Minibinder substitutions against an SRPBCC domain protein

The surface that the binder covers is made of loops rich in glycine and proline, short pieces of strand, and a helical stretch carrying nonpolar side chains, a histidine and an arginine. It belongs to an SRPBCC domain-containing protein from Actinomycetota, and the binder is a 93-residue minibinder.

Target sequence: MSRDVEATVDHDRRTATITTTFDHPPEAVWRLWSDPAAVARWWGPPGLPMTVDHHDLRPGGTVEVTVDAPGGTIRGRWDVIAVEPPRALRFTFSSDGLEPTEVDVRIVPEVDGSTQMVVTAGFTSEATFAHALAIGFVEGLSRSVAAAHDAL

Starting binder sequence: NKKKKKKKSEEEEEEEENLVQFAEFLLKKIKKHNEKKYKYWSKLVKELKDDKDYKKLRKFAIIIGEEIKESGIPLDFWEYIILEKHLKKLMKQ

Predicted starting complex, target first:
């Protein structure tokens, strides 16, 4: 099963970018984000149940999730900034114990009928960015994006 | 003490179960990174759990959790959230 992802870090912009390619059209890749059942399958931690409690993928809308995690329930939220189906999504992700992260998603059709998905996480401060790198955030985001291949 | 038996609330039982689950999560993270520490700490966690010494188990979970944050053990996105949320909760008490 091919789950090749490419990861890059831009220290000047304080971003981590994960890129992968799907053998599916852009509309199918878009459903990874626009279909709450799909979001529930891949966005959360491997092996832990995640529920999508609310899914309003519009500018100013929210997506709200709950994870049954070791030690108790944790909650996450997207505050949706921009939506251009099926090619672009931007939101702020927040959860207890984590400073907000800006997430930019681009879905780019390729000539051969495949689709590239580019996920960029951005951090507002050097301290938060340095900490995220130190704890393996890039590796973790890469695993999450790779897992999206199983959610199609 | 019969009052202790009858007055443990569902809320207290849930908090104790959550603490045990969190401690086990921490041990799992250490296991792949440092087998020596895993063996030592899992024995202590088991003893504290078997003795139902949740005050000491809380203190030890904080120690393990802070060690994970400082050691460079890779955490994925959700593992970091789990760690931060529950450590902050335990440290407030």
């Amino acid at each position: 099963m091919s789950r090749d992802v490419e990861a890059t870090v831009d220290h000047d912009r304080r971003t981590a970018t994960i890129t992968t390619t799907f053998d599916h059209p852009p509309e199918a890749v878009w459903r990874l984000w626009s279909d709450p059942a799909a979001v529930a399958r891949w966005w959360g931690p491997p092996g832990l149940p995640m529920t999508v409690d609310h899914h309003d993928l519009r500018p100013g809308g929210t997506v709200e999730v709950t994870v049954d995690a070791p030690g108790g329930t944790i909650r996450g939220r997207w505050d949706v900034i921009a939506v251009e189906p099926p090619r672009a999504l931007r939101f702020t992700f927040s959860s207890d114990g984590l400073e907000p992260t800006e997430v930019d998603v681009r879905i780019v059709p390729e000539v051969d009928g495949s689709t590239q998905m580019v996920v960029t996480a951005g951090f507002t401060s050097e301290a938060t960015f340095a900490h995220a790198l130190a704890i393996g955030f890039v590796e973790g985001l890469s695993r999450s994006v790779a897992a999206a291949h199983d959610a199609l | 003490n019969k009052k202790k038996k009858k007055k443990k609330s569902e809320e207290e039982e849930e908090e104790e179960e959550n603490l045990v689950q969190f401690a086990e999560f921490l041990l799992k993270k250490i296991k792949k990174h440092n087998e020596k520490k895993y063996k030592y700490w899992s024995k202590l966690v088991k003893e504290l759990k078997d003795d139902k010494d949740y005050k000491k188990l809380r203190k030890f979970a904080i120690i393990i959790g802070e060690e994970i944050k400082e050691s460079g053990i890779p955490l994925d996105f959700w593992e970091y959230i789990i760690l931060e949320k529950h450590l902050k909760k335990l440290m407030k008490q």

Every structure and outcome here reflects how a computational model sees the interface, and none comes from a bench measurement.

At the start, binder helix 4 supplies most of the contact through F77, W78, Y80, I81, I82, K85 and H86. In the loop before it, L75 makes a backbone hydrogen bond with target I135, and D76 forms a salt bridge with target R143. From binder helix 1, N18, Q21 and F25 meet the target's P70–G71 turn. Each round modifies the parent sequence, meaning the best design so far.

Round 1. The binder is changed by W78F. The helix 4 tryptophan lies against target G44, P45, M50, V67, I74 and F93 and hydrogen-bonds to the backbone of target W43. What follows for predicted binding is no net effect, so W78 stays. The phenylalanine touches target P45, P46 and G140, and binder F77 moves from target F93 toward I135 and G136. The new contacts may offset the loss of the larger ring and its hydrogen bond.

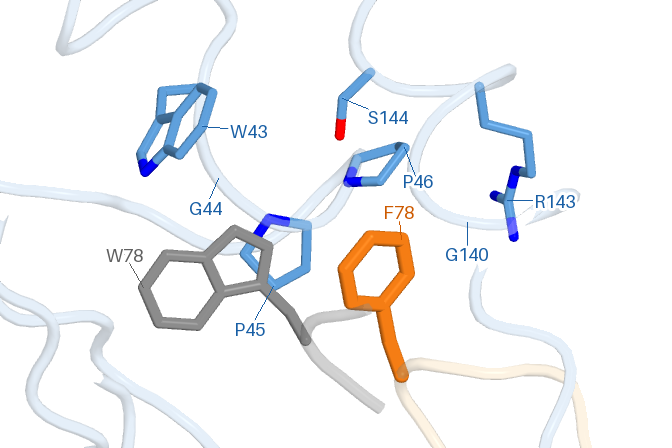
W78F near target W43, P45, P46 and G140, with the old side chain in gray, the new one in orange and target residues in blue. Each close-up shows one of several predicted models, with close polar atoms joined by dashes; the text counts only contacts that most of the models share.

Round 2. K85V replaces a helix 4 lysine that forms a salt bridge with target D96 and hydrogen-bonds to the backbone of target T73, while sitting near the positive charge of target R75. The computed call on binding is favorable, and V85 enters the parent sequence. The valine and binder E84 both rest against target L98, while binder H86 and K88 gain hydrogen bonds to the target backbone at G72 and G97, respectively. Relief of charge repulsion and added nonpolar contact probably outweigh the lost salt bridge.

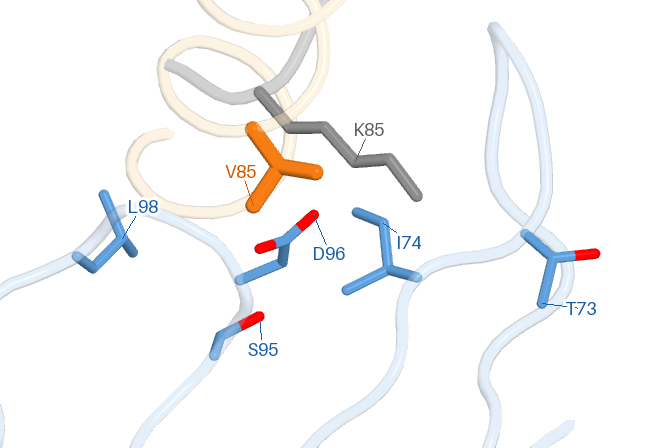
K85V with target T73, I74, D96 and L98.

Round 3. Under evaluation is N18W, at a helix 1 asparagine that lies against target G71 and G72. The resulting binder is predicted to be far looser than the parent sequence, and N18 stays. The model cannot place this variant on the target with confidence, so there are no new contacts to interpret. Plausibly, an indole is too bulky for a position so close to the backbone of the turn.

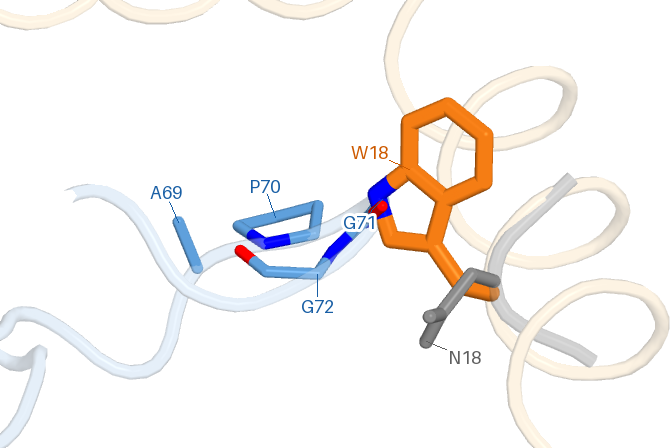
N18W, with the variant laid onto the earlier design's pose, beside target A69, P70, G71 and G72.

Round 4. The substitution I81L alters a helix 4 residue in contact with target I74, F93 and L98. Modelled binding shows no net change, and I81 is kept. Leucine only grazes target I74 and the stretch from S95 to L98, and the hydrogen bonds from binder L75 and K88 to the target backbone disappear. The contacts do not explain why these losses cost so little.

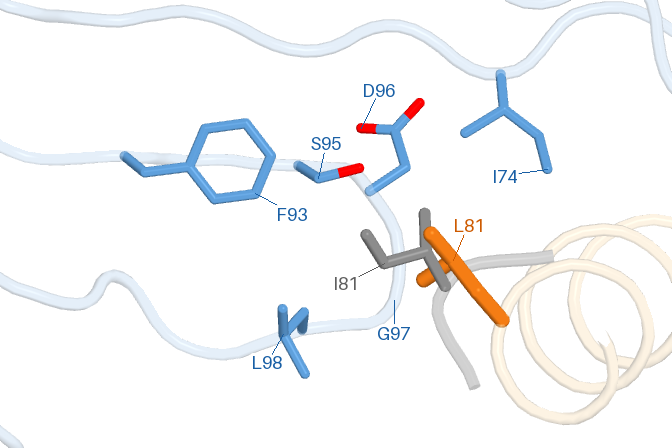
I81L among target I74, F93, S95 and L98.

Round 5. I81M is evaluated at the same isoleucine, with its contacts to target I74, F93 and L98. The prediction is neutral, leaving the parent sequence unchanged. Methionine reaches target G97 and L98, binder F77 again trades target F93 for I135 and G136, and binder L75 and W78 lose hydrogen bonds to the target backbone. Position 81 appears to accept nonpolar side chains of similar size regardless of branching.

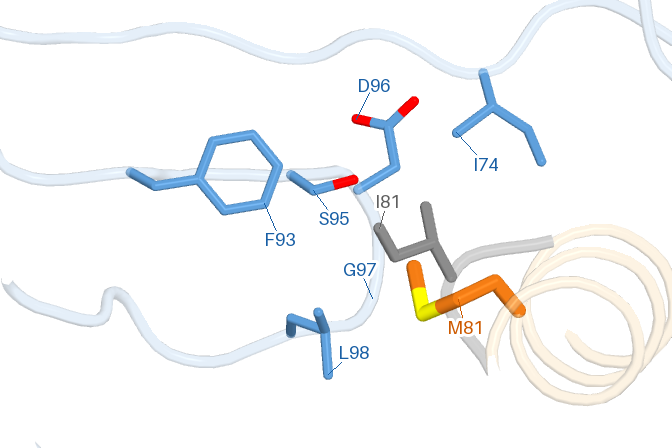
I81M among target I74, F93, G97 and L98.

Round 6. The substitution is F77Y, early in helix 4, where the phenylalanine touches target F93, F137 and G140. The variant is expected to bind more tightly than the parent sequence and takes its place. Tyrosine lies along target I135, G136, F137 and G140, while binder L75 loses its backbone bond to target I135 and binder W78 releases target W43 and G44. The polar hydroxyl may suit this position better than one beside target F93. However, phenylalanine shifts similarly in rounds 1 and 5 without benefit, so the shift alone is an incomplete explanation.

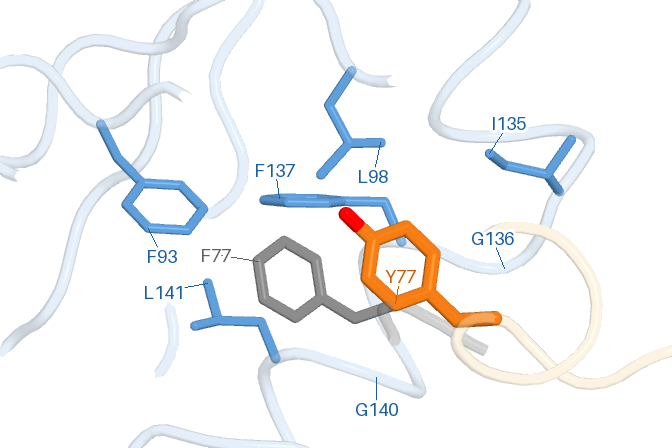
F77Y with target F93, I135, G136, F137 and G140.

Round 7. The binder is changed by Q21E and K89R together. Q21 in helix 1 touches target P70, and K89 in helix 4 hydrogen-bonds to the backbone of target T73. No net effect on binding is predicted, and neither substitution is carried forward. E21 hydrogen-bonds to the backbone of target G71, and R89 keeps the T73 bond while adding a salt bridge with target D96. Binder H86 loses its bond to target G72. The new polar interactions may do little more than repay that loss and the cost of displacing water.

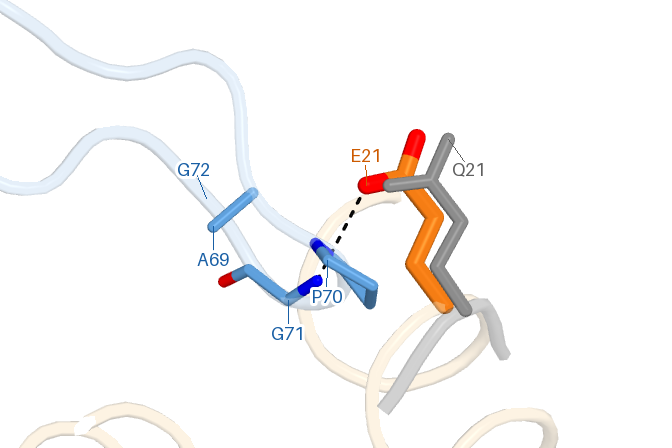
Q21E beside target A69, P70, G71 and G72.

Round 8. L75T is evaluated in the loop before helix 4, where the leucine now has no consistent contact with the target. The computed call is unfavorable, so L75 remains. Threonine restores the backbone hydrogen bond with target I135, and binder W78 regains target W43 and G44. Binder Y77, however, leaves target I135, G136 and G140 for F93. A likely reading is that a β-branched residue reshapes the loop and draws the tyrosine out of its preferred position.

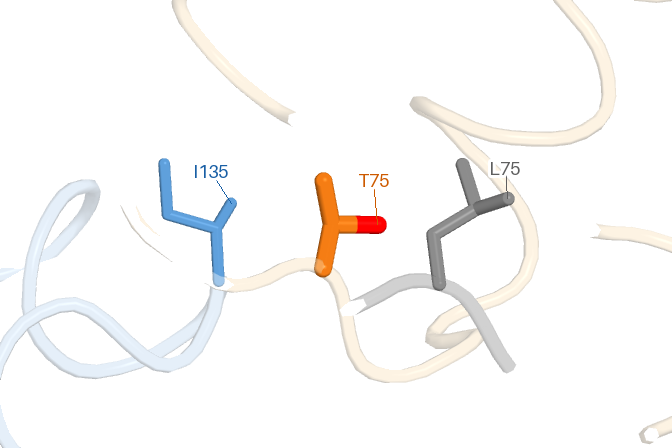
L75T next to target I135.

Round 9. Y80W and H86F, both in helix 4, are under evaluation together. Y80 touches target H131 and I135, while H86 lies against target G71 and G72 and hydrogen-bonds to the target backbone from P70 to G72. The resulting binder is predicted to be tighter, and both substitutions join the parent sequence. W80 keeps the contact with target I135, and F86 spreads over target P70, G71, G72 and I74. A nonpolar face may suit this turn better than hydrogen bonds that compete with water, but this round alone cannot divide the credit.

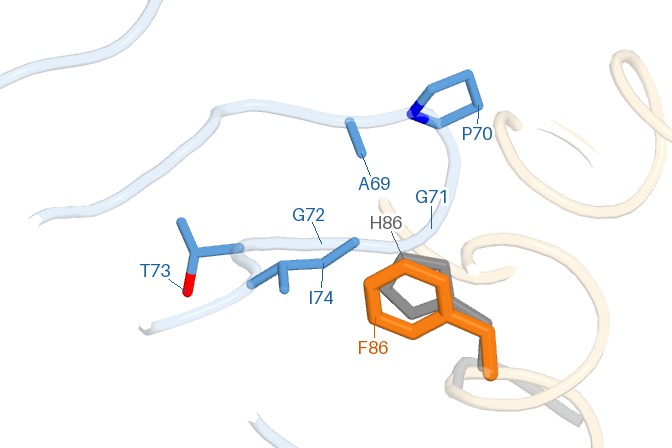
H86F against target P70, G71, G72 and I74.

Round 10. The binder is changed by L75T and F86M. The loop leucine still has no lasting target contact, and the phenylalanine covers target P70, G71, G72 and I74. What follows is a predicted impairment, and the pair is dropped. T75 only brushes target I135, and M86 retains target G71, G72 and I74 but misses P70. Binder W78 and I81 gain contact with target G44 and I74, respectively. Round 8 makes the threonine a suspect, although either substitution could contribute.

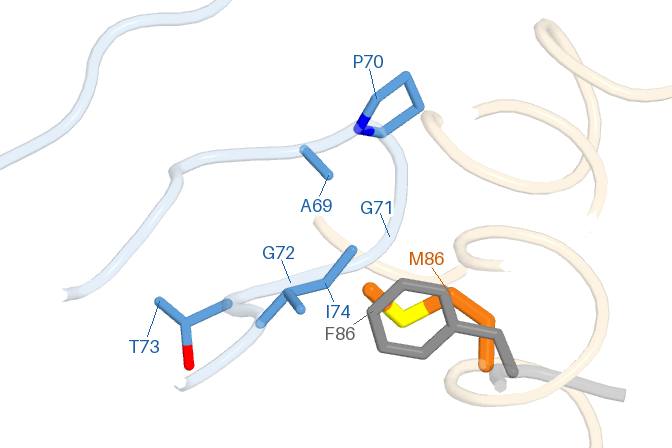
F86M beside target P70, G71, G72 and I74.

Round 11. F86M is evaluated alone, replacing the same ring over target P70, G71, G72 and I74. The modelled call is neutral, and F86 is retained. Methionine again touches target G71, G72 and I74, so a flexible nonpolar side chain seems able to stand in for the ring. This points to L75T as the source of the impairment in round 10.

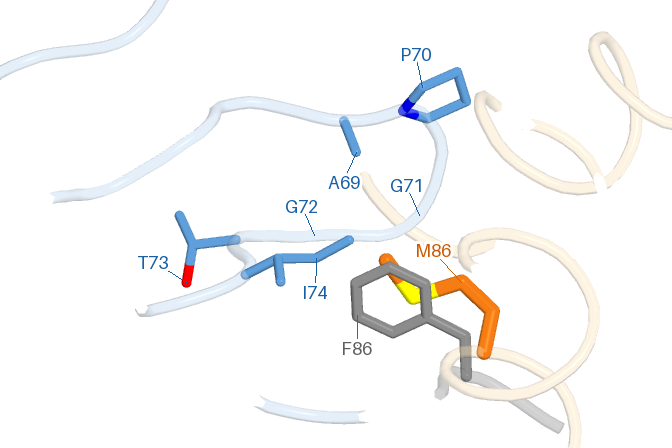
F86M with the target segment from A69 to I74.

Round 12. Under evaluation is E84K, a charge reversal at a helix 4 glutamate that hydrogen-bonds to target H131. The variant is computed to bind about as tightly as the parent sequence, which keeps E84. Lysine turns to target G97, touching it and hydrogen-bonding to its backbone. One polar contact apparently substitutes for another, with no clear preference for either charge.

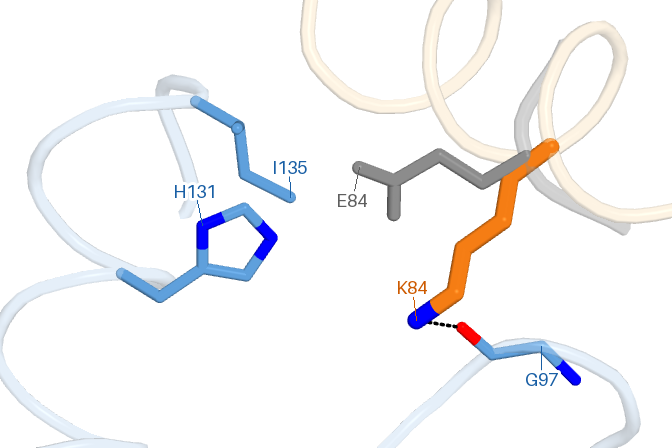
E84K with target G97, H131 and I135.

Round 13. The substitution F86Y adds a hydroxyl to the ring that covers target P70, G71, G72 and I74. The predicted consequence is a large impairment, and F86 stays. Tyrosine retains contact only with target G71, while binder I82 picks up target P70. Since phenylalanine and methionine both fit, the likely problem is the polar tip on a long, rigid ring, which may find neither room nor a hydrogen-bond partner.

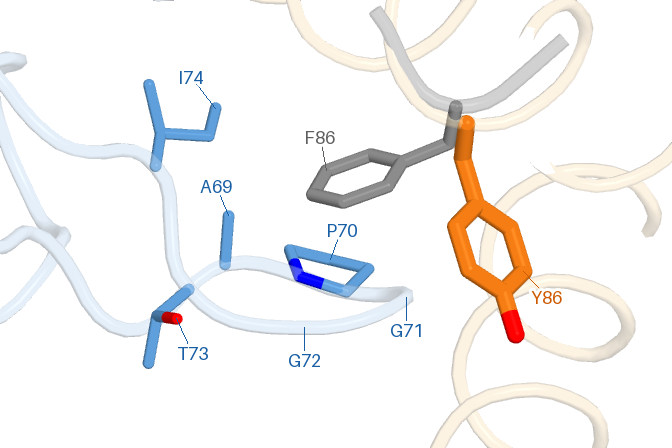
F86Y against target P70, G71, G72 and I74.

Round 14. W80Y is evaluated, returning the starting residue to a position where tryptophan touches target I135. The call on predicted binding is neutral, so W80 carries on. Tyrosine contacts target H131 and I135 and hydrogen-bonds to the histidine, and binder F86 adds target T73. Because undoing Y80W makes little difference, H86F probably accounts for the gain in round 9.

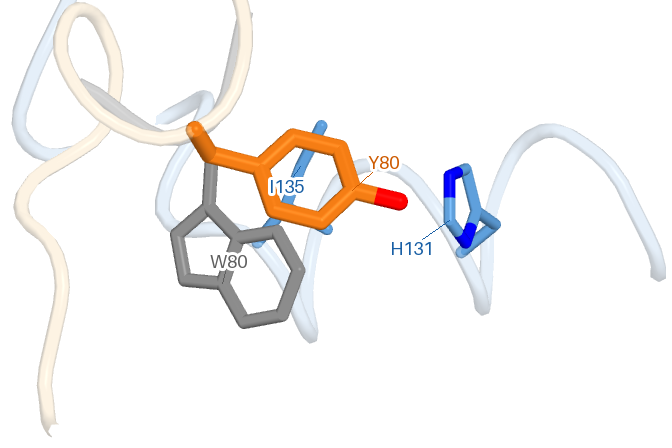
W80Y beside target H131 and I135.

Round 15. The substitution is I82V, which shortens a helix 4 side chain resting on target A69. The variant is expected to bind about as tightly as the parent sequence, and I82 remains. Valine touches target P70 instead. The smaller β-branched residue seems to exchange one modest nonpolar contact for another.

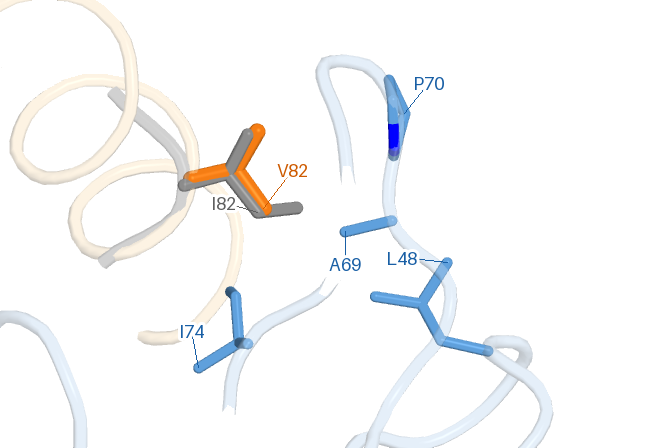
I82V among target L48, A69, P70 and I74.

Round 16. The binder is changed by I82M, at the same isoleucine next to target A69. What follows for computed binding is impairment, and I82 is kept. Methionine still touches target A69, and binder F86 adds target A69 and T73, so the contacts do not explain the decline. Given that valine is tolerated, one possibility is that this site prefers a compact, branched side chain to a long, flexible one.

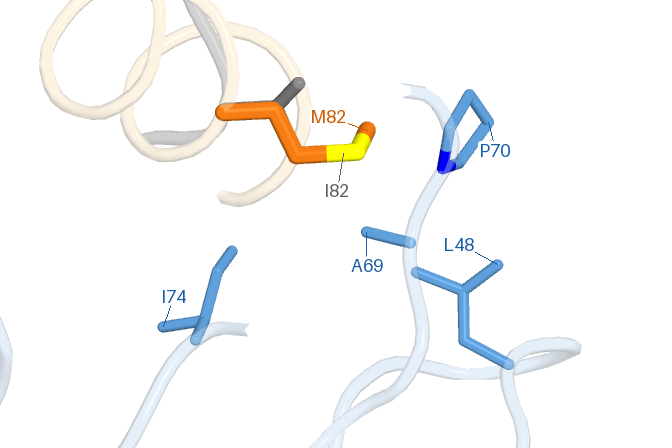
I82M among target L48, A69, P70 and I74.

The best design overall is the parent sequence established in round 9, carrying F77Y, Y80W, K85V and H86F. It is predicted to bind far better than the starting design, and its interface is modelled with confidence.

Final binder sequence: NKKKKKKKSEEEEEEEENLVQFAEFLLKKIKKHNEKKYKYWSKLVKELKDDKDYKKLRKFAIIIGEEIKESGIPLDYWEWIILEVFLKKLMKQ

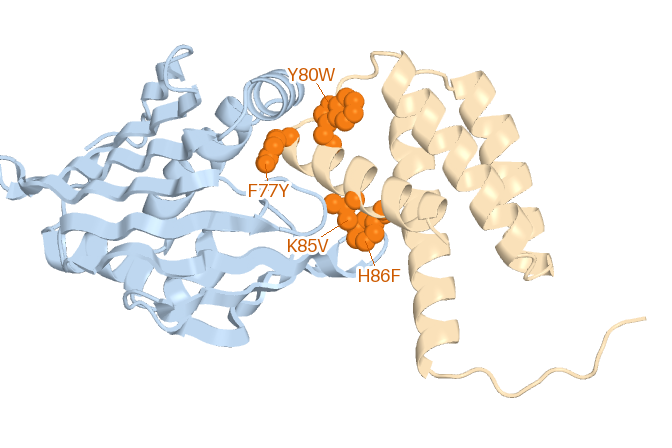
The whole final complex, with the target in pale blue, the binder in pale orange and the side chains that differ from the start as orange spheres.

For this target, the predictions favor a mostly nonpolar face on binder helix 4, with aromatic residues at positions 77 and 86. At 77 they prefer tyrosine to phenylalanine, lying along target I135, G136, F137 and G140. At 86 they favor phenylalanine over target P70, G71, G72 and I74, with methionine a comparable alternative. At 85 they prefer valine to lysine, even at the price of a salt bridge.

The supporting binder positions allow more choice in the models. Position 78, by target P45, accepts tryptophan or phenylalanine, and position 80, by target I135, accepts tryptophan or tyrosine. Isoleucine, leucine or methionine serves at 81 near target L98, isoleucine or valine at 82, and either glutamate or lysine at 84. Binder D76 pairs with target R143, and binder F22 and F25 touch the target's turn, though their contributions are untested.

The predictions argue most strongly against tryptophan at binder position 18 and tyrosine at 86, both beside the target's P70–G72 turn. They also disfavor threonine at 75 and methionine at 82. Extra hydrogen bonds and salt bridges do not reliably improve predicted binding here, and side-chain fit appears to matter more.